Target, the urease accessory protein UreF from Campylobacterales: MNFLLLQINDALFPIGNYTHSFGLESYVQLGRIKNKYEARDYLKAYLHTQVLYTDLLAIKLIIESHCLEEILEIESIIAAASVARQIRSAIQKLGARFIKTIDAMKLKESALFQSYTQASVYHIYAVAYGVFCTSYQLNDEECIKQYLYAQASHTLTNCVKLIPLAQSDGQEILASLHEELHILYQELKNLTKQDLCNNAIASEIKAMQHQYLPTRLYMS

Starting design, a 68-residue minibinder: MTAKEKFEKKAREYAIEYKEQGLLNGANDFNAVFAAALDFKEKYPDLFKNFKDFIDLVRRMMKVVKEL

Here is the predicted structure of the unmutated complex.
């Protein structure tokens, strides 16, 4: 167990609400997530799509490369894939807060982390996190799994506040997702750079579409 | 147009509509896509036998939205 890794993923680590709460309040207010079952479905879909193919894959690729030029390329791909400028700006602010908080911790300097913070244009949070993890030689599986759990926990905490849910409902949902989080990690191991920001599993979708669609939707 | 192409066209129409309505446009594409996928499932429930089918729809719609 690495205490540094625990500290940076802790709910009290002062980077603000980075789990994309932008729009979640409006989405809950429109009645699209009304109970604990729908909150769990929302969280599962979020983790299996956005988090897996953007955040987790970026972290994996960054750790595997341990190379500034590749890190900056990955960051630029994510920045370009972020459709709304407001969302990109928010993710950059979270990354800047992460970097600032790390600097305040007065850790032994790392050349890679320092080079990244000086060269990066975007400071995207998931990228800064991955760079920190590989710069301080933290275990890659633990880095990814703790990031994933923090994303799940933080998103769910927002659901508890906004819907609202009972605190015990939140804990029940988190406990029910432990197996799913392991499955997500195993899925990540099969992804490559070509999958970055690509949220489709083409072969499974083709099989599903064949099985369910031709006769019903198109009245063929 | 193949049945696969008709499915993709309808899924794309839902994703675009929700993104363009601006209701979730300031947050992230996932929220717009999730809303679109819920409406798609409500209108075509027989197409979904389990939650994995729903996740696969969301994944497809996310790809469409990122191409916009």
């Amino acid at each position: 167990m690495n205490f540094l890794l625990l500290q940076i993923n802790d709910a009290l680590f002062p980077i603000g609400n980075y789990t994309h709460s932008f729009g979640l309040e409006s989405y809950v207010q429109l009645g699209r997530i009304k109970n604990k079952y729908e909150a769990r479905d929302y969280l599962k879909a979020y983790l299996h799509t956005q988090v897996l193919y953007t955040d987790l894959l970026a972290i994996k690729l960054i750790i595997e490369s341990h190379c500034l030029e590749e890190i900056l390329e990955i960051e630029s791909i994510i920045a370009a894939a972020s459709v709304a400028r407001q969302i990109r700006s928010a993710i950059q602010k979270l990354g800047a807060r992460f970097i600032k908080t790390i600097d305040a911790m007065k850790l032994k300097e790392s050349a890679l982390f320092q080079s990244y913070t000086q060269a990066s244009v975007y400071h995207i949070y998931a990228v800064a996190y991955g760079v920190f993890c590989t710069s301080y030689q933290l275990n890659d599986e633990e880095c990814i799994k703790q990031y994933l759990y923090a994303q799940a926990s933080h998103t769910l905490t927002n659901c508890v506040k906004l819907i609202p849910l009972a605190q015990s409902d939140g804990q029940e949902i988190l406990a029910s997702l432990h197996e799913e989080l392991h499955i997500l990690y195993q899925e990540l191991k099969n992804l490559t750079k070509q999958d970055l920001c690509n949220n489709a599993i083409a072969s499974e979708i083709k099989a599903m579409q064949h099985q369910y669609l031709p006769t019903r939707l198109y009245m063929s | 147009m193949t049945a696969k192409e008709k499915f993709e066209k309808k899924a794309r129409e839902y994703a675009i509509e929700y993104k363009e309505q601006g209701l979730l446009n300031g947050a992230n594409d996932f929220n717009a896509v999730f809303a679109a996928a819920l409406d798609f499932k409500e209108k075509y429930p027989d197409l979904f036998k389990n939650f994995k089918d729903f996740i696969d729809l969301v994944r497809r719609m996310m790809k469409v939205v990122k191409e916009l």

The site is largely helical. The binder's second helix sets F30 and F34 against a patch formed by target Y27, Y42, A45 and Y46, while binder D39 forms a salt bridge with R32 on a target loop. The binder's third helix runs along target K44, H48 and T49 and reaches the loop holding C197. All structures and outcomes here are model predictions, untested by experiment.

Problem: What happens when the starting design takes K to E at position 4 and V to R at position 58?

Solution: The result is a large predicted loss. Binder K4, in the first helix, has no steady target contact, whereas V58 packs against target T49. The variant cannot be placed reliably. A long, charged arginine may fit poorly where valine sits, but the two effects cannot be separated.

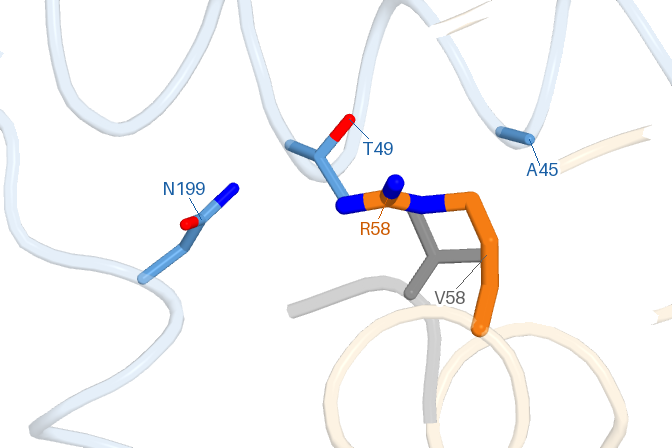
V to R at position 58 near target A45, T49 and N199, with the old side chain gray, the new one orange and target residues blue. Throughout, dashed lines are the polar contacts of just the one model drawn; the text counts only contacts that most of the models share.

Problem: How does the starting design respond to F to I at position 30 and D to W at position 39?

Solution: The predicted effect is strongly negative, and the binding mode becomes uncertain. Isoleucine removes the ring lying against target Y42, A45 and Y46, and tryptophan removes the charge paired with target R32. Either change could be responsible.

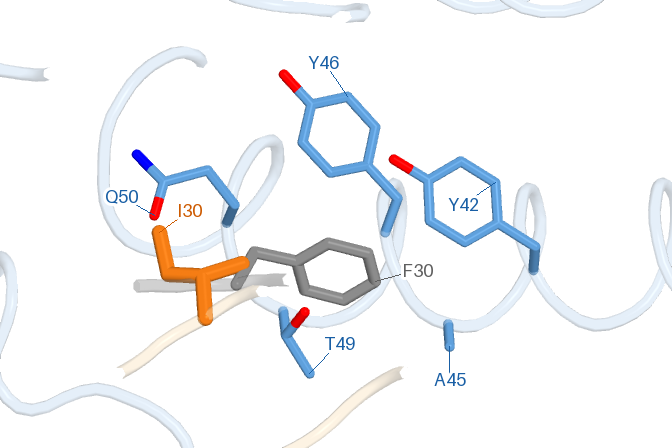
F to I at position 30, with target Y42, A45 and Y46.

Problem: What about Y to H at position 44 with K to F at position 52?

Solution: This design is inferior by the score and has no dependable placement. Neither original residue, in a binder loop and the third helix respectively, touches the target steadily, so contacts do not explain the result.

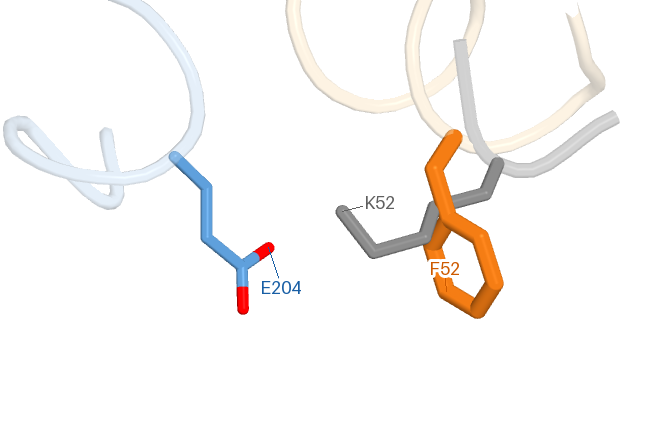
K to F at position 52, overlaid on the earlier pose, with target E204.

Problem: What follows from A to G at position 27, N to H at position 31 and K to R at position 66?

Solution: Together they give a predicted gain. Binder H31 gives up asparagine's hydrogen bond to the target F22 backbone, keeps the one to Y42, packs against G23, Y27 and Y42, and adds a backbone hydrogen bond to Y27. A ring that can both pack and hydrogen-bond plausibly suits these tyrosines. Binder R66 adds a hydrogen bond to the target C197 backbone but leaves N199, while G27, in a loop, only grazes target I87.

The binder also shifts: its F30 and M62 reach target Q50, and its F54 meets A45, while its F34 leaves D41 and A45. No single replacement can take the credit, and all three carry forward in the current lead.

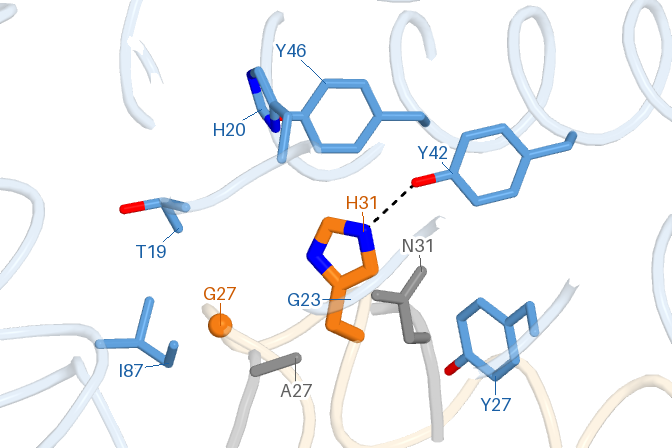
N to H at position 31 and A to G at position 27, with target G23, Y27, Y42 and I87.

Problem: How does the current lead fare with G to W at position 26 and R to I at position 59?

Solution: The pair is computed to be highly unfavorable, leaving the pose unresolved. Binder G26 skims target A84 and I87, where tryptophan may lack room. Binder R59 packs on target T49 and Y53 and hydrogen-bonds to Y53, a bond that isoleucine's side chain cannot make.

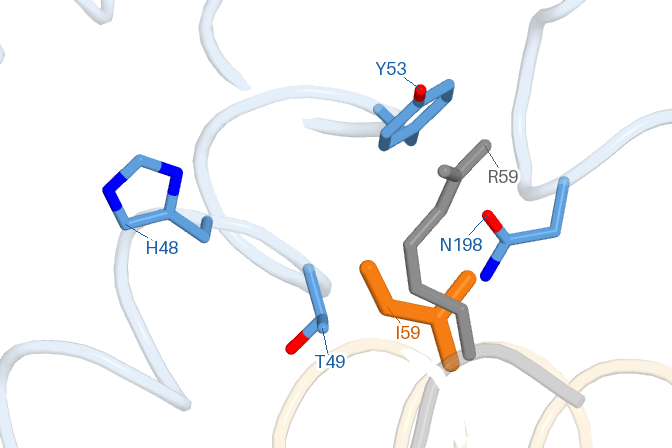
R to I at position 59, overlaid on the earlier pose, with target H48, T49 and Y53.

Problem: What does F to P at position 34 do?

Solution: It is predicted to be very harmful. Binder F34 rests against target Y27, I33 and Y42, and the variant finds no convincing position. Proline both removes the ring and tends to break helices, so packing, folding or both may suffer.

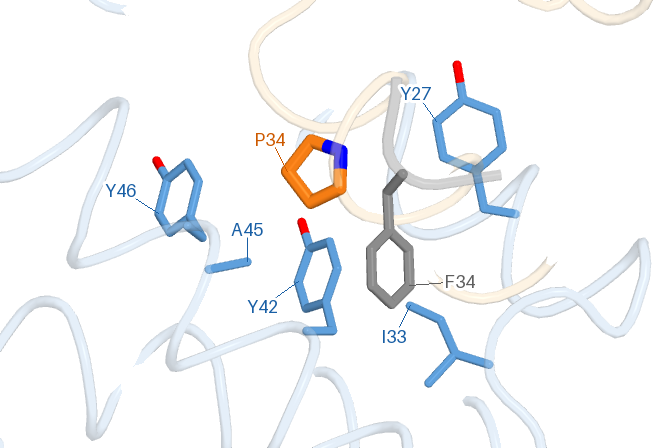
F to P at position 34, with target Y27, I33 and Y42.

Problem: What is the effect of D to E at position 39?

Solution: The predicted effect is negative. The salt bridge with target R32 survives, but the binder moves. Its F34 gains target A45 and its R59 bonds to the H48 backbone, while its F30 and H31 lose backbone hydrogen bonds and its L38 leaves R32. The longer acid may hold the helix at a less suitable spacing.

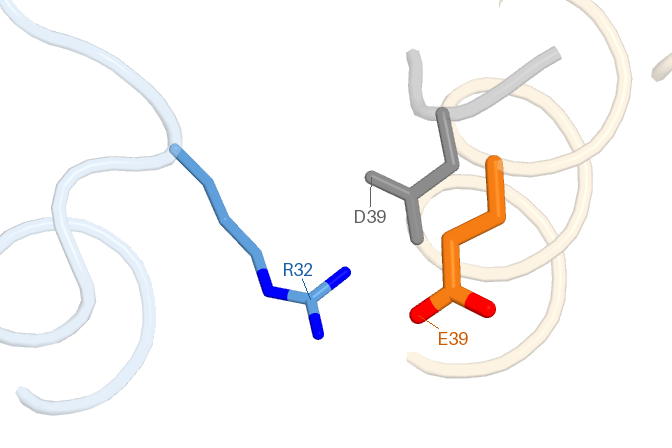
D to E at position 39, with target R32.

Problem: What comes of F to R at position 30, F to Y at position 34 and D to Q at position 39?

Solution: A large predicted loss follows, with no trustworthy pose. The design puts a charge and a hydroxyl into the target's tyrosine patch and neutralizes a partner of target R32. Any of these could contribute.

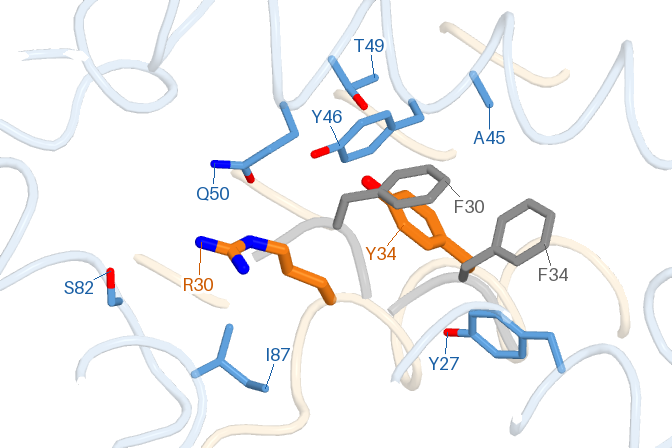
F to R at position 30 and F to Y at position 34, overlaid on the earlier pose, with target Y27, A45 and Y46.

Problem: How does A to I at position 15 compare with the current lead?

Solution: It is far superior by the score and carries forward. Neither side chain at this first-helix position makes steady contact with the target, so the interface offers no explanation. Isoleucine may improve the binder's own packing, though that is only an inference.

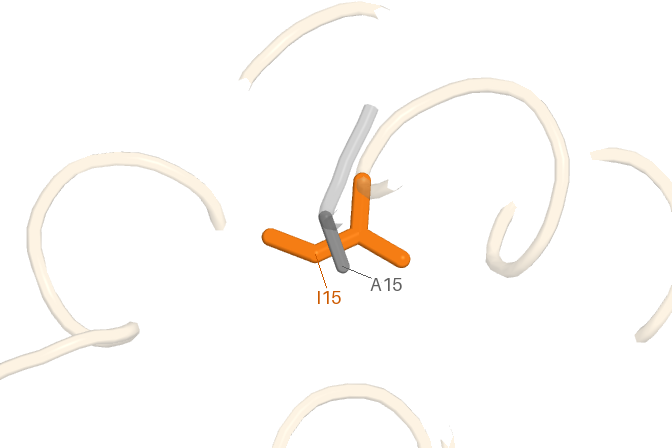
A to I at position 15, with no target residue close enough to be drawn.

Problem: What happens with F to Y at position 30, A to R at position 35 and I to N at position 55?

Solution: The combination is predicted to be very harmful, and its placement is unclear. Binder A35 lies against target Y27, where arginine may be too bulky. The other replacements add polarity at position 30 and where binder I55 packs on target H48. Their separate effects are unknown.

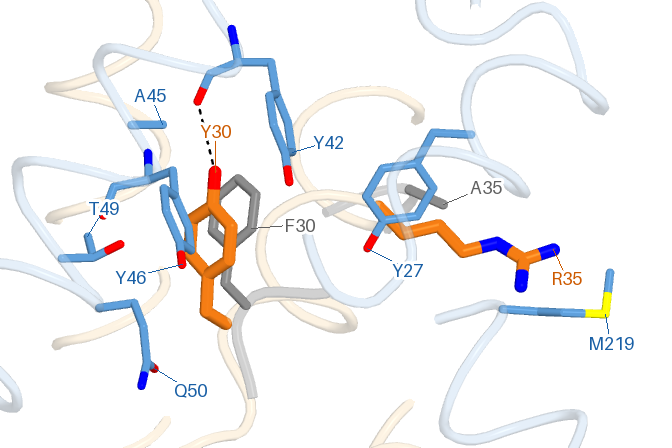
F to Y at position 30 and A to R at position 35, with target Y27, Y42 and Y46.

Problem: And M to H at position 62?

Solution: This is computed to be strongly unfavorable. Binder M62 packs against target Q50, and with histidine no reliable complex emerges. A flexible, nonpolar chain probably fits here better than a rigid, polar ring.

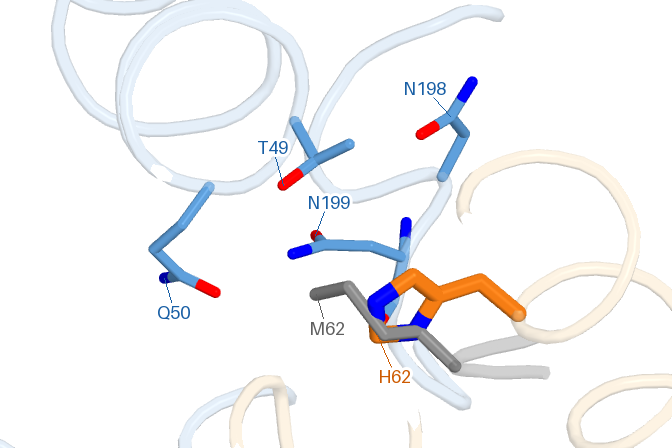
M to H at position 62, with target T49, Q50 and N198.

Problem: What results from A to G at position 35 with F to I at position 51?

Solution: The pair is predicted to be helpful, and both replacements join the current lead. Binder G35 loses alanine's packing on target Y27 but retains the backbone hydrogen bond. Binder I51 keeps target D41 and releases K44, while binder I55 picks up K44 and A45. Smaller side chains may let the helices settle closer, though neither replacement is tested alone.

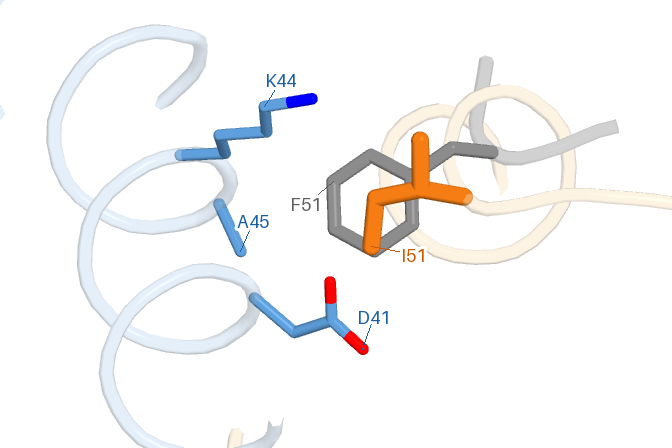
F to I at position 51, with target D41, K44 and A45.

Problem: How do F to E at position 30 and E to D at position 42 perform?

Solution: They are far inferior by the score. Binder D42 preserves glutamate's salt bridge with target R32. Binder E30 keeps target Q50 and hydrogen-bonds to T54, but abandons Y42, A45 and Y46. The pose shifts, and binder F34 takes up A45 and Y46, while binder N28 loses target A81 and V83, and binder H31 loses its hydrogen bond to Y42. The missing ring is a likely cause.

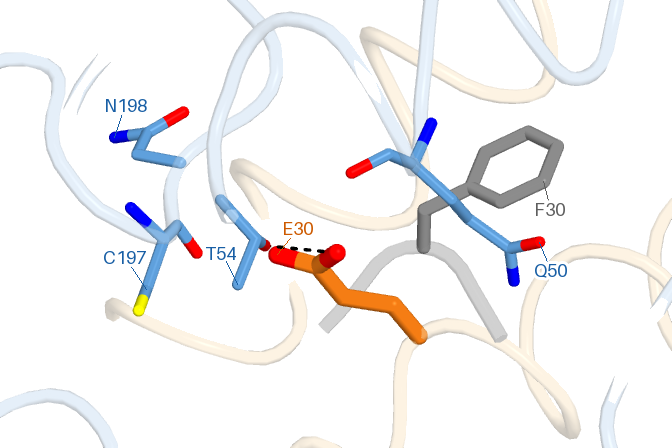
F to E at position 30, with the old binder overlaid on the new pose, near target Q50 and T54.

Problem: What does F to A at position 30 do alone?

Solution: It causes a large predicted loss. Binder A30 touches only target Q50. The binder repositions and forms some new contacts, but its H31 loses target Y42 and its N28 loses V83. This isolated replacement suggests that the phenylalanine ring anchors the helix in the tyrosine patch.

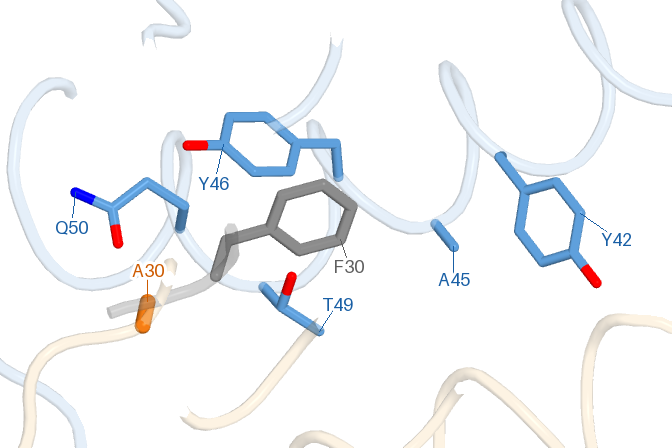
F to A at position 30, with target Y42, A45, Y46 and Q50.

Problem: What about F to R at position 30 with F to L at position 34?

Solution: The predicted effect is severely negative, with no settled binding mode. Both rings facing the target's tyrosines are gone. Since position 30 is sensitive by itself, this says little about leucine at position 34.

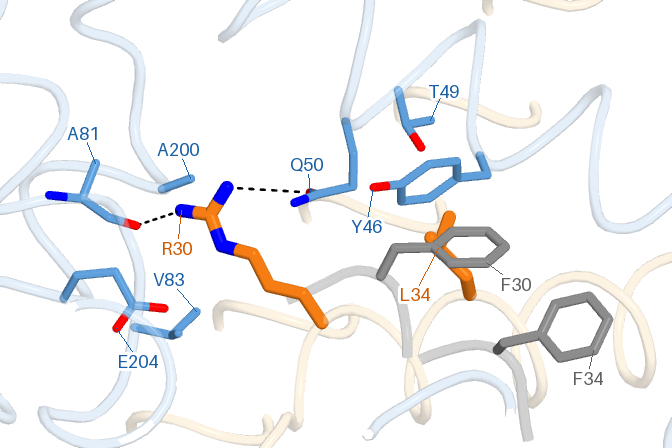
F to R at position 30 and F to L at position 34, with target Y46, T49 and Q50.

Problem: How does L to V at position 38 fare?

Solution: It is computed to be unfavorable. Leucine packs against target R32, which the shorter valine scarcely reaches, and binder E42 loses its salt bridge to that arginine. Leucine may help hold R32 in place.

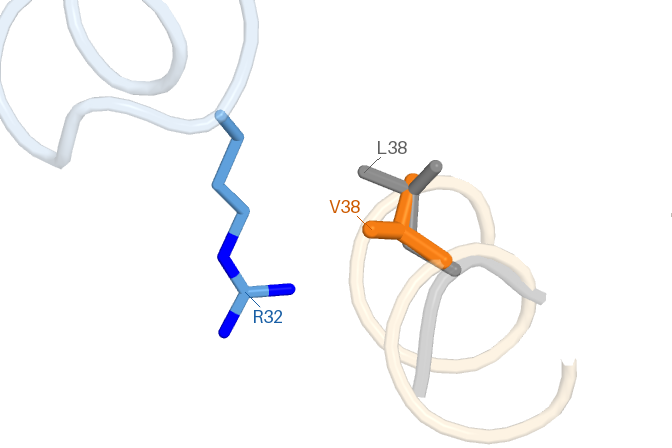
L to V at position 38, with target R32.

The best design, far superior to the start by the score and with a confidently predicted interface, carries I15, G27, H31, G35, I51 and R66: MTAKEKFEKKAREYIIEYKEQGLLNGGNDFHAVFGAALDFKEKYPDLFKNIKDFIDLVRRMMKVVREL

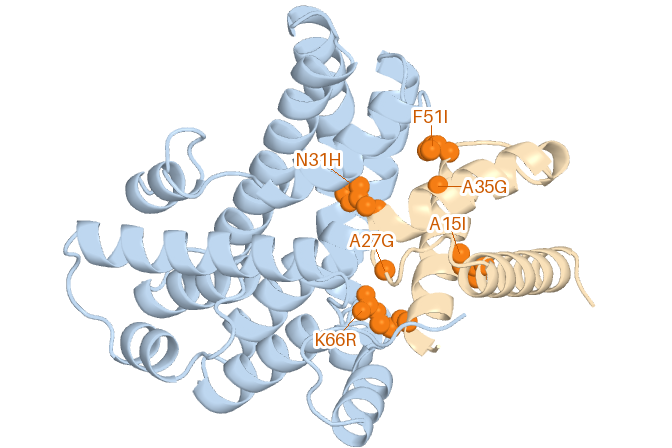
The final complex, with the target pale blue, the binder pale orange and side chains that differ from the start as orange spheres.

For this target, the predictions favor a binder with phenylalanine at position 30 against target Y42, A45 and Y46, supported by binder F34 and H31 beside target Y27 and Y42. Around target R32, they favor leucine at binder position 38, the shorter acid at 39 and an acid at 42. Along the third helix, the favored design has nonpolar I51, F54, I55, V58 and M62, with R59 and R66 supplying hydrogen bonds. Isoleucine is favored at position 15, away from the interface, and glycines at 27 and 35 appear in favorable combinations.

The predictions argue against removing the ring at binder position 30, and against proline at 34, valine at 38, glutamate at 39 and histidine at 62. Bulky residues at 26 and 35 and polar ones at 55 and 58 are also suspect, though each is tried only alongside other replacements.